# Reading a Kinase Surface: Mutations in a Minibinder Against Adenosylcobinamide Kinase

How can one small protein satisfy a surface that is greasy, charged and polar all at once? Adenosylcobinamide kinase from Actinomycetes, an enzyme of the vitamin B12 pathway, poses that problem here. The site offers nonpolar patches around I9, P136, V138 and F152, an aromatic surface at W104, acidic residues at D41, D89, D99 and E105, and basic ones at K13 and R102. Its loops also expose backbone groups that can hydrogen-bond.

The binder is a 70-residue minibinder that meets this surface mostly through its third helix and the short tail after it. Structures and outcomes alike are computed here; no affinity has been measured. Each mutant is compared with the current lead, the best design so far, which at first is the starting design.

Target sequence: MRTLVLGGIRSGKSRWAEETIADSLTPEQPVRYLASGPATDSDSAASQDWDQRVARHRDRRPGHWSTVETDDITTQLRQVPDTPTLVDDLGTWLTSAMDSHRAWEGGSPPAALQDTIDDMLAAVGEFGSTLVLVSPEVGLTVVPATASGRRFADELGTLNQRMAALCDRVVLVVAGQAVPIKPSRA

Starting binder sequence: SLDDIDVDNLSEEEIEALYEAAYKAGNEGDLAMSDKIVNKLLEIRKDDPEKRYKIQRGMGRWYASYYSQD

Backbone model:
């Protein structure tokens, strides 16, 4: 079963997703937690401060879960297709994909970026176990004042639509509460 | 103030201070000030495509991180 968990800034989307995948399993079943995001660089003190604020903190996940820090969820999903997996999150994954293709500026997004997105979506469709994906909802939030911020929001909004089409269930988390957007099929 | 900045007459130290001010403003939740500083930095770097790209990347990454907050 594939579930997409959408939420705004400080919605509780990640906590809700963690609880949901845990509740769908026996207490002893392992979960792979994929912490996706760009690699830290050391170009400047300001860049390091941004990385620290956005760095994933080790949280209170169950001890039998494994945490995998990666910028490549496609490979991770294909290498271990039969272990229940939580992806946190598609926004930080897209950041890494856009970095790799120098997609933050210019006209139309590069075709290679779309190829990378297509391949990740294919890996999600092929995945053979319980899958929960967390993604920021970006249509009901602050509109960025910069071109790169708007491009990110456009790309992520499109990715969320494509991912939702692959998922059996889609929820929107608001103030810690899940609103069904696409109920599970029977 | 940002309105008084002569974009053609800044040292690299002054420009780095603007980068730091943008990140500090974003950290403190003053998105309007952060965006103003970033737009000024883009004006300062209008003739340097690689430095201009790095500003756009940094701001895109910042928005991505901002949206991902749980």
């Amino acid at each position: 079963m594939r579930t997409l968990v959408l939420g705004g800034i400080r919605s509780g989307k990640s906590r809700w997703a963690e609880e949901t995948i845990a509740d769908s399993l026996t207490p002893e079943q392992p979960v792979r937690y994929l912490a996706s995001g760009p690699a830290t660089d050391s170009d400047s003190a300001a860049s390091q401060d941004w990385d620290q604020r956005v760095a994933r903190h080790r949280d209170r996940r169950p001890g039998h879960w494994s945490t995998v820090e990666t910028d490549d969820i496609t490979t991770q999903l294909r290498q271990v297709p039969d272990t229940p997996t939580l992806v946190d999150d598609l926004g930080t994954w897209l950041t890494s994909a856009m970095d790799s293709h120098r997609a933050w500026e210019g006209g139309s997004p590069p075709a290679a970026l779309q190829d990378t997105i297509d391949d990740m979506l294919a890996a999600v469709g092929e995945f053979g176990s319980t899958l929960v994906l967390v993604s920021p909802e970006v249509g009901l939030t602050v509109v960025p004042a910069t071109a790169s911020g708007r491009r990110f929001a456009d790309e992520l909004g499109t990715l969320n639509q494509r991912m939702a089409a692959l998922c059996d269930r889609v929820v929107l988390v608001v103030a810690g509460q899940a609103v069904p957007i696409k109920p599970s099929r029977a | 103030s940002l309105d008084d900045i002569d974009v053609d007459n800044l040292s690299e130290e002054e420009i780095e201070a603007l980068y730091e001010a943008a990140y500090k403003a974003g950290n403190e939740g003053d998105l309007a000030m952060s965006d103003k500083i970033v737009n000024k930095l883009l004006e300062i770097r209008k003739d340097d495509p690689e430095k201009r790209y790095k500003i756009q990347r940094g701001m895109g990454r910042w928005y991505a991180s901002y949206y991902s907050q749980d």

## 1. Y23V, R52L and Y63P

Assume Y23V, R52L and Y63P are introduced together into the starting design. Is binding to the target predicted to drop?

Prediction: Yes, predicted to drop, and by a large margin. The starting design remains the current lead. Binder Y23, in helix 1, has no steady target contact, and R52, in helix 3, only grazes target E105. Y63, also in helix 3, packs against target P144 and G149. In the mutant, the model no longer places the binder reliably, so no new contacts can be read. Proline is smaller than tyrosine and has no aromatic ring, which may cost the packing at 63, but the three mutations are not separated.

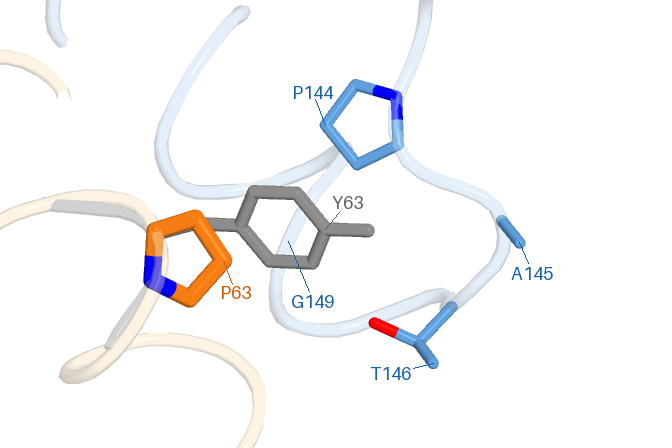
Close-up of Y63P with target residues P144, A145, T146 and G149; the old side chain is gray, the new one orange and the target's residues blue. The close-ups each come from a single predicted structure, whose polar contacts are dashed; a bond that most other predictions lack is treated as absent in the text.

## 2. Y53L, Y66D and Y67M

Predict the outcome of combining Y53L, Y66D and Y67M on complex formation with the target.

Prediction: Complex formation is predicted to be strongly disfavoured, and the current lead is unchanged. All three tyrosines sit in helix 3. Y53 packs on target R102, W104 and E105; Y66 packs on I9; Y67 packs on I9, P136, V138, T141 and F152. The side chain of Y67 also hydrogen-bonds to the backbone of V142, while its own backbone hydrogen-bonds to K13. The mutant has no dependable modelled placement. A likely contributor is D66, which would set a negative charge beside nonpolar I9, though no single mutation can be blamed.

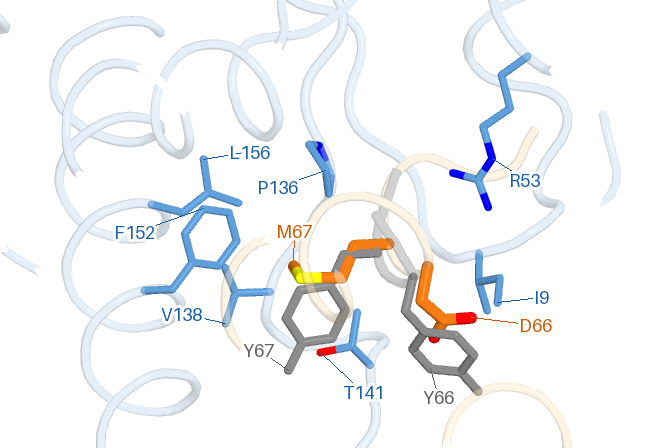
Close-up of Y67M and Y66D with target residues I9, R53, P136, V138, T141, F152 and L156.

## 3. Y23K

Explain how Y23K changes binding to the target.

Prediction: It leaves predicted binding as is, and the mutation is not carried forward. Y23 has no steady contact with the target, whereas K23 packs on target W50. One added contact at the rim does not shift the prediction, perhaps because this position carries little of the interface to begin with.

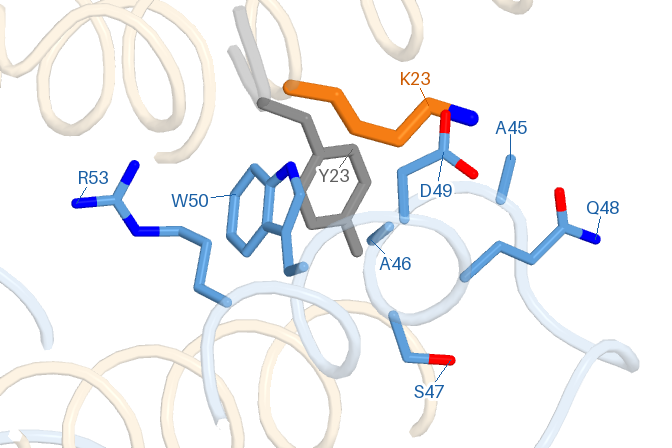
Close-up of Y23K with target residues A45, A46, S47, Q48, D49, W50 and R53.

## 4. Y23Q

Assume Y23Q is introduced instead. Is binding to the target predicted to drop?

Prediction: No, it is predicted to stay level, and the starting design is still the current lead. Glutamine is polar and uncharged, and like the tyrosine it replaces it makes no steady contact with the target. The result fits a position that tolerates different side chains because the interface asks little of it.

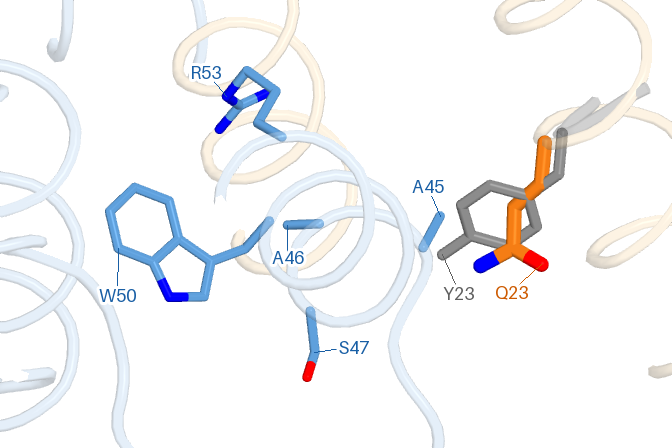
Close-up of Y23Q with target residues A45, A46, S47, W50 and R53.

## 5. R52Y and S65R

Predict the outcome of R52Y with S65R on complex formation with the target.

Prediction: Complex formation is predicted to be disfavoured, plainly though not drastically, so the current lead stays. Both positions are in helix 3. Y52 grazes target E105 just as R52 does, but without arginine's positive charge. S65 has no steady contact, while R65 packs on A46 and D49. Elsewhere, Y63 gains F152 and A153, but D35 loses A145, R61 loses T95 and Y67 loses P136. Losing a positive charge near acidic E105 may hurt; the pair does not show which mutation matters.

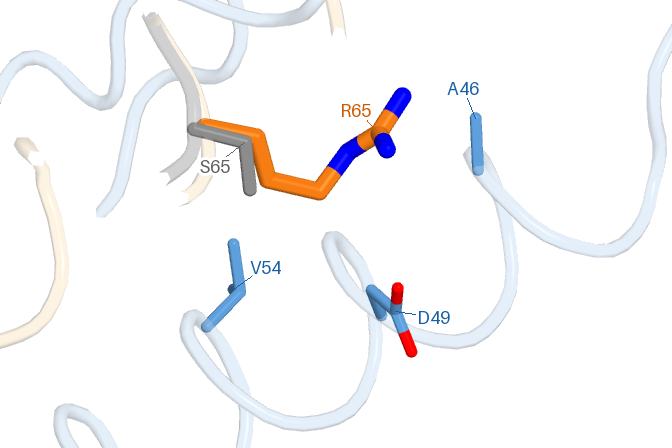
Close-up of S65R with target residues A46, D49 and V54.

## 6. R57N and Y63M

Explain how R57N and Y63M together change binding to the target.

Prediction: They erode predicted binding, a plain loss, and neither is kept. In helix 3, R57 packs on target D99 and W104, while N57 keeps only W104. M63 still packs on P144 and G149, as Y63 does. Further along, the backbone hydrogen bond from Q56 to S148 disappears, as does the packing of M59 on T146 and of Y67 on F152; A64 gains T92. Asparagine is shorter and uncharged, which may explain the lost contact with acidic D99, but the share of each mutation is unknown.

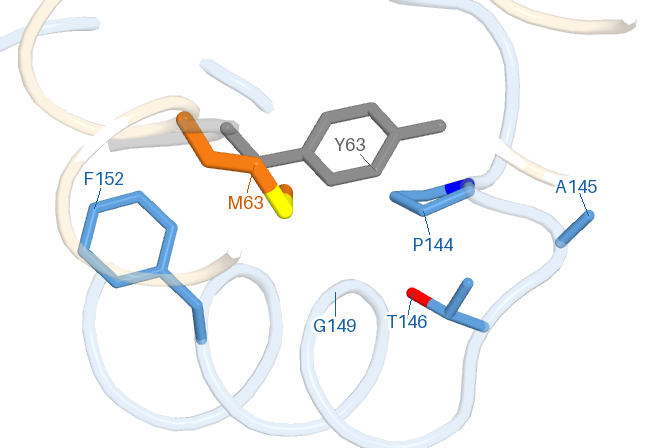
Close-up of Y63M with target residues P144, A145, T146, G149 and F152.

## 7. E16D, Y53L and Y63F

Assume E16D, Y53L and Y63F are introduced together. Is binding to the target predicted to drop?

Prediction: Yes, predicted to drop plainly, and the current lead does not change. Residue 16, in helix 1, has no steady target contact in either form. L53 keeps R102 but gives up W104 and E105. F63 keeps P144, loses G149 and gains V138 and F152. R57 also forms a salt bridge with D41, and R61 packs on P38. These gains do not rescue the mutant. Leucine has no aromatic ring to set against W104, a possible reason for the loss, although the mutations are not tested apart.

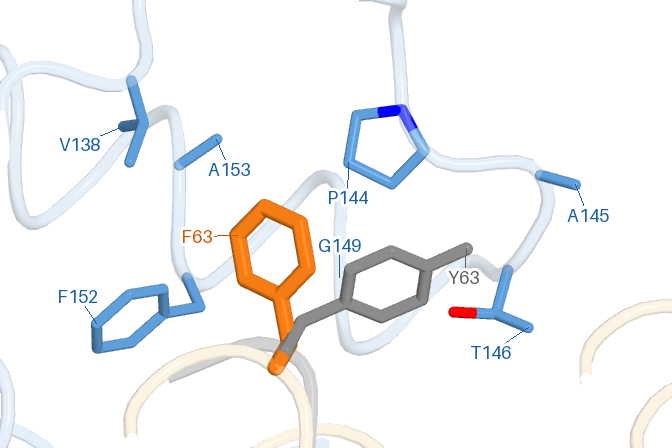
Close-up of Y63F with target residues V138, P144, A145, T146, G149, F152 and A153.

## 8. P49Y

Predict the outcome of P49Y on complex formation with the target.

Prediction: Complex formation is predicted to be favoured, a plain gain, and P49Y is carried forward in the new current lead. At the start of helix 3, P49 only brushes target E105; Y49 lightly touches both R102 and E105. Elsewhere, R57 forms salt bridges with D41 and D99, and R61 packs on P38. Because this is a single mutation, the predicted gain belongs to it. Tyrosine's larger side chain may help it reach R102, but its own contacts are too light to account for the whole effect.

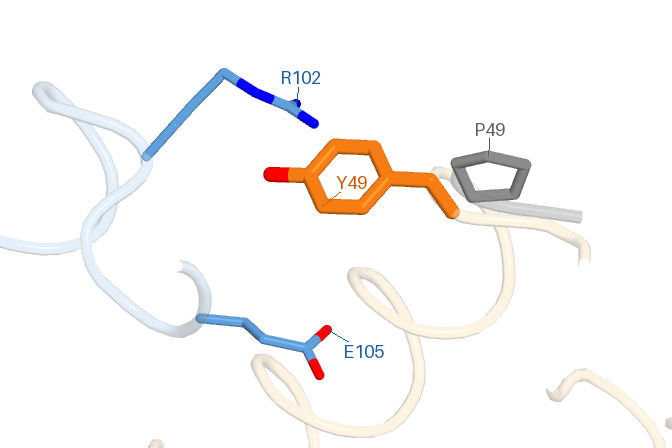
Close-up of P49Y with target residues R102 and E105.

## 9. Y23K in the Y49 background

Explain how Y23K changes binding to the target, now that Y49 is present.

Prediction: It leaves predicted binding as is, and the lead with Y49 stands. In this background, Y23 packs on target A46, S47 and W50, while K23 keeps only W50. The hydrogen bond from the Y63 side chain to the backbone of A145 is also lost. That these losses cost nothing in the prediction again suggests that position 23 is peripheral.

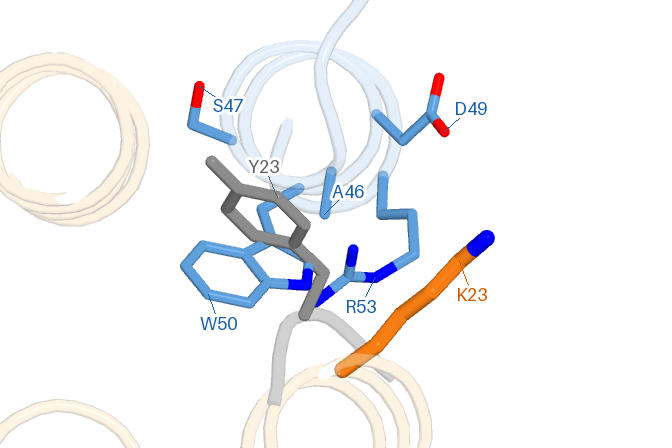
Close-up of Y23K with target residues A46, S47, D49, W50 and R53.

## 10. S68M and Q69S

Assume S68M and Q69S are introduced together. Is binding to the target predicted to drop?

Prediction: Yes, predicted to drop sharply, so the current lead is kept. S68, at the end of helix 3, hydrogen-bonds to target D89. Q69, in the tail, packs on I9 and uses its backbone to hydrogen-bond with R10 and K13. The mutant is not placed reliably, so none of these contacts can be counted on. Methionine is nonpolar and a poor replacement for serine beside acidic D89, which may contribute; Q69S could matter as well.

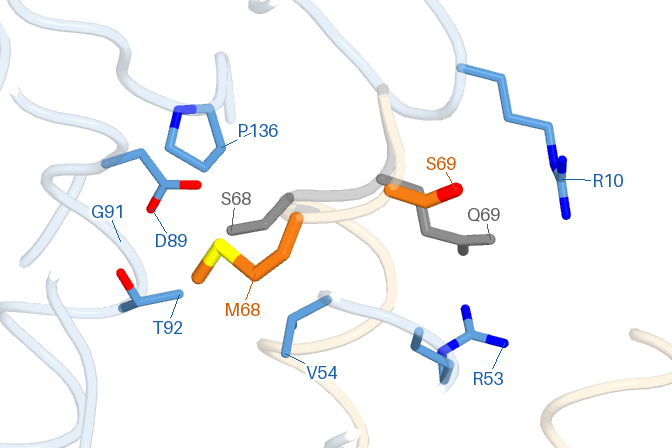
Close-up of S68M and Q69S with target residues R10, R53, V54, D89, G91, T92 and P136.

## 11. N27A and A64S

Predict the outcome of N27A with A64S on complex formation with the target.

Prediction: Complex formation is predicted to be strongly disfavoured, and neither mutation enters the lead. N27, in helix 1, hydrogen-bonds to target R53, and A64, in helix 3, packs on F152. The model loses its confident placement of the binder. Alanine cannot replace the side-chain hydrogen bond at 27, yet losing one such bond hardly seems enough for so large a fall, and the contacts do not explain it.

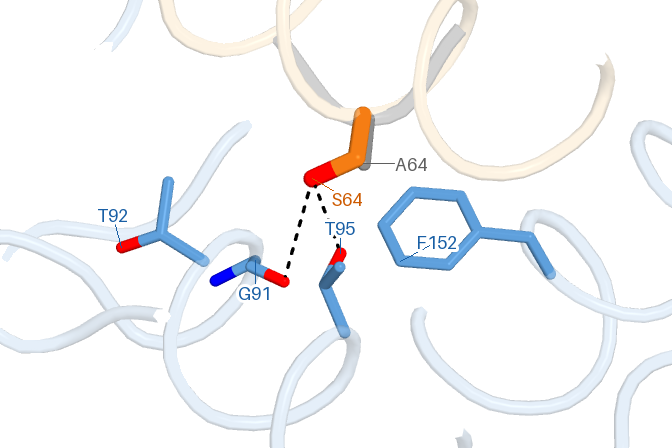
Close-up of A64S with target residues G91, T92, T95 and F152.

## 12. Y49W, R61G and S65A

Explain how Y49W, R61G and S65A together change binding to the target.

Prediction: They erode predicted binding severely, and the lead keeps Y49, R61 and S65. All three positions are in helix 3. Y49 lightly touches R102 and E105, and S65 lightly touches W50, R53 and V54. R61 does far more: it packs on P38, T95 and W104 and forms salt bridges with D51 and D99. The mutant has no trustworthy modelled placement. Glycine removes the whole charged side chain at 61, a probable contributor, but the trial does not isolate it.

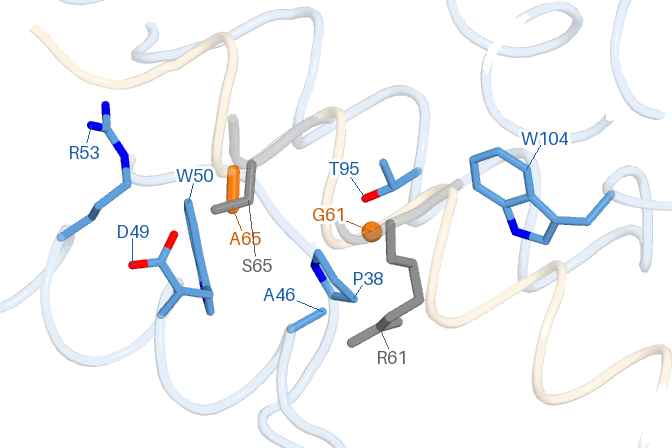
Close-up of R61G and S65A with target residues P38, A46, D49, W50, R53, T95 and W104.

## 13. D35S

Assume D35S is introduced. Is binding to the target predicted to drop?

Prediction: No, predicted to stay level, and the current lead keeps D35. In helix 2, D35 packs on target A145; S35 only skims it. The salt bridge between R57 and D41 is also missing. Serine is smaller and uncharged, and since A145 is nonpolar, the negative charge at 35 is probably dispensable.

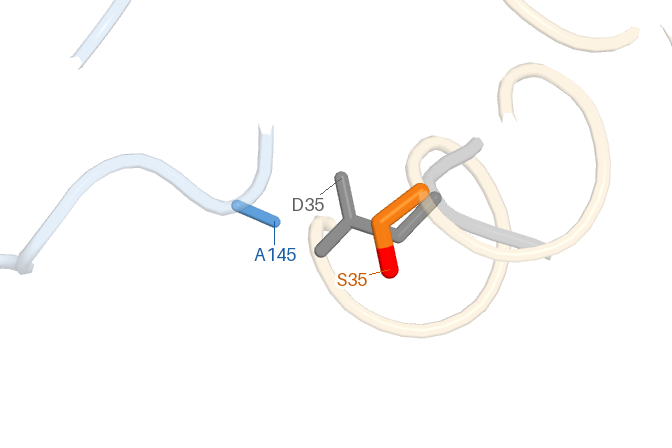
Close-up of D35S with target residue A145.

## 14. N27A, S34A and I55L

Predict the outcome of N27A, S34A and I55L on complex formation with the target.

Prediction: Complex formation is predicted to be favoured, plainly, and all three mutations join Y49 in the new current lead. A27 gives up the hydrogen bond to target R53 and lightly touches H57. Residue 34, in helix 2, has no steady contact before or after, and L55, in helix 3, just reaches W50. Around them, Y19 packs on W50, E20 forms a salt bridge with R53 and Y23 packs on R53. Against that, R57 loses its salt bridges with D41 and D99, and R61 loses P38. With contacts both won and lost, the cause stays open, and the credit belongs to the trio.

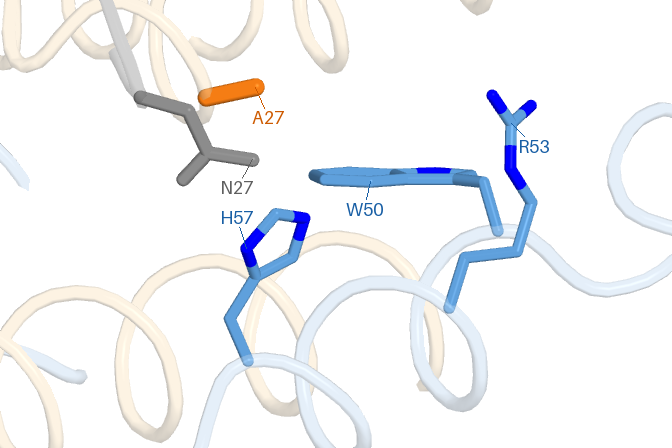
Close-up of N27A with target residues W50, R53 and H57.

## 15. Y23K in the A27, A34, L55 background

Explain how Y23K changes binding to the target in this newer lead.

Prediction: It leaves predicted binding as is, and the lead retains Y23. Here Y23 packs on target R53, while K23 has no steady contact, as might be expected when two positive charges face each other. The salt bridges E20 to R53 and R57 to D51 also vanish, along with the hydrogen bond from the R61 side chain to the backbone of D51. The prediction absorbs all of this.

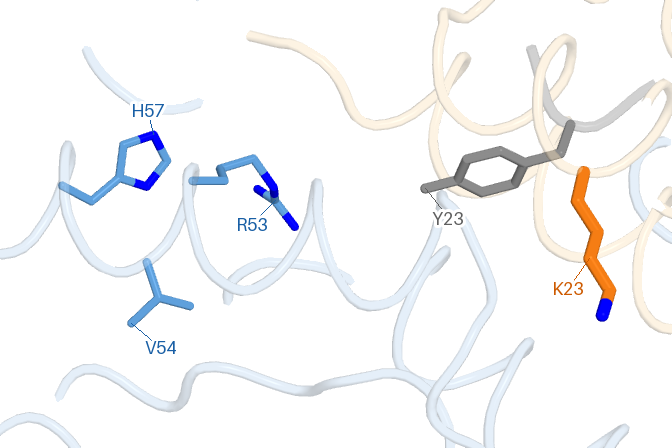
Close-up of Y23K with target residues R53, V54 and H57.

## 16. A64S and S65A

Assume A64S and S65A are introduced together. Is binding to the target predicted to drop?

Prediction: No, predicted to stay level, so the current lead is unchanged. S64 still packs on target F152, and its side chain adds hydrogen bonds to T95 and to the backbone of G91. A65 loses the hydrogen bond that S65 makes to the backbone of H57. R57 regains a salt bridge with D41, and Q69 packs on I9. The polar group gained at 64 may offset the one lost at 65.

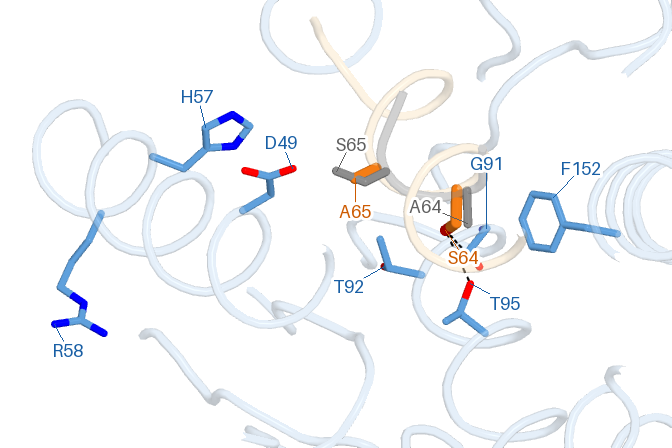
Close-up of A64S and S65A with target residues D49, H57, R58, G91, T92, T95 and F152.

## 17. Y23K and D35S

Predict the outcome of Y23K with D35S on complex formation with the target.

Prediction: Complex formation is predicted to be favoured, a plain gain, and both mutations enter the new current lead. K23 has no steady contact, where Y23 packs on target R53. D35 packs on A145 and hydrogen-bonds to its backbone; S35 only lightly touches A145 and T146. Y19 loses W50, E20 loses its salt bridge with R53, and W62 loses V54. The contacts, mostly losses, do not explain the gain. Y23K alone is level in this same background, and D35S alone is level in an earlier one, so the credit stays with the pair.

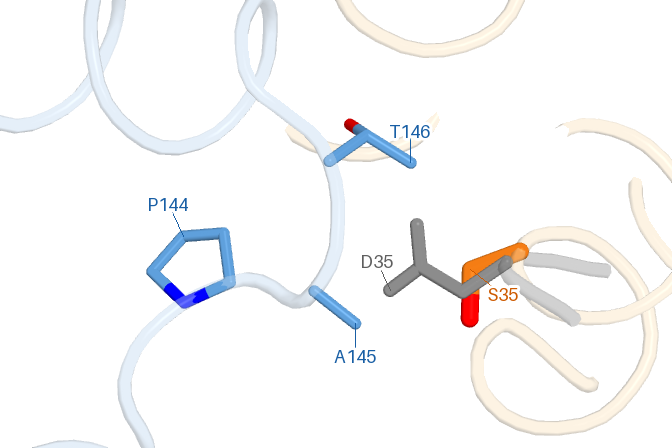
Close-up of D35S with target residues P144, A145 and T146.

## The best design

The last mutant is the overall best, predicted to bind far better than the starting design. It carries Y23K, N27A, S34A, D35S, P49Y and I55L.

Final binder sequence: SLDDIDVDNLSEEEIEALYEAAKKAGAEGDLAMASKIVNKLLEIRKDDYEKRYKLQRGMGRWYASYYSQD

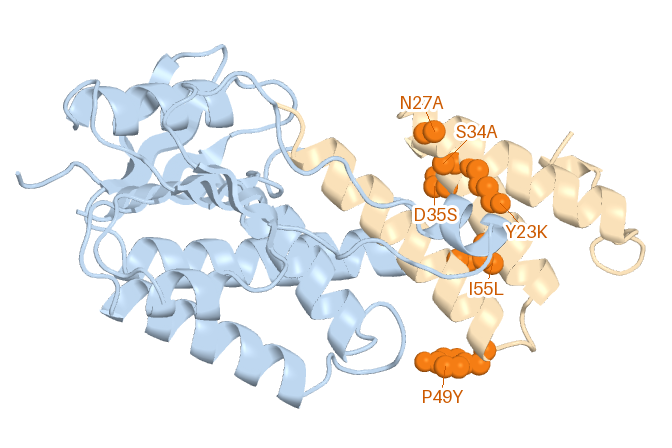
The whole final complex, with the target pale blue, the binder pale orange and the side chains that differ from the start shown as orange spheres.

## What this target wants from a binder

The predictions favor a third helix that keeps its aromatic and charged residues. Y67 covers the nonpolar patch of I9, P136, V138 and F152, Y66 adds to it at I9, and Y53 packs on R102 and W104. Y63 lies against P144 and G149. Every mutant that changes one of these tyrosines is predicted to do worse, but always alongside other mutations, so keeping them is a strong suggestion and not a proven rule.

Charge should answer charge. E50 pairs with R102, R52 with E105 and R61 with D99, and mutants that lose R52, R57 or R61 all fall, again only in combinations. The tail works largely through its backbone: Q69 meets R10 and K13, and D70 meets the loop from G12 to R15. S68 offers a small polar group to D89, and its one replacement, by methionine, comes with a collapse shared with Q69S.

The rim is more forgiving. Position 23 accepts lysine or glutamine without predicted loss, and position 35 does not need its negative charge. Tyrosine at 49 is the one gain traced to a single mutation. Positions 64 and 65 can become serine and alanine together, although each also appears in a failing combination. What to avoid, on these predictions, is trading the helix 3 tyrosines for smaller, flexible or acidic side chains, stripping its arginines, or judging a mutation by its number of contacts alone.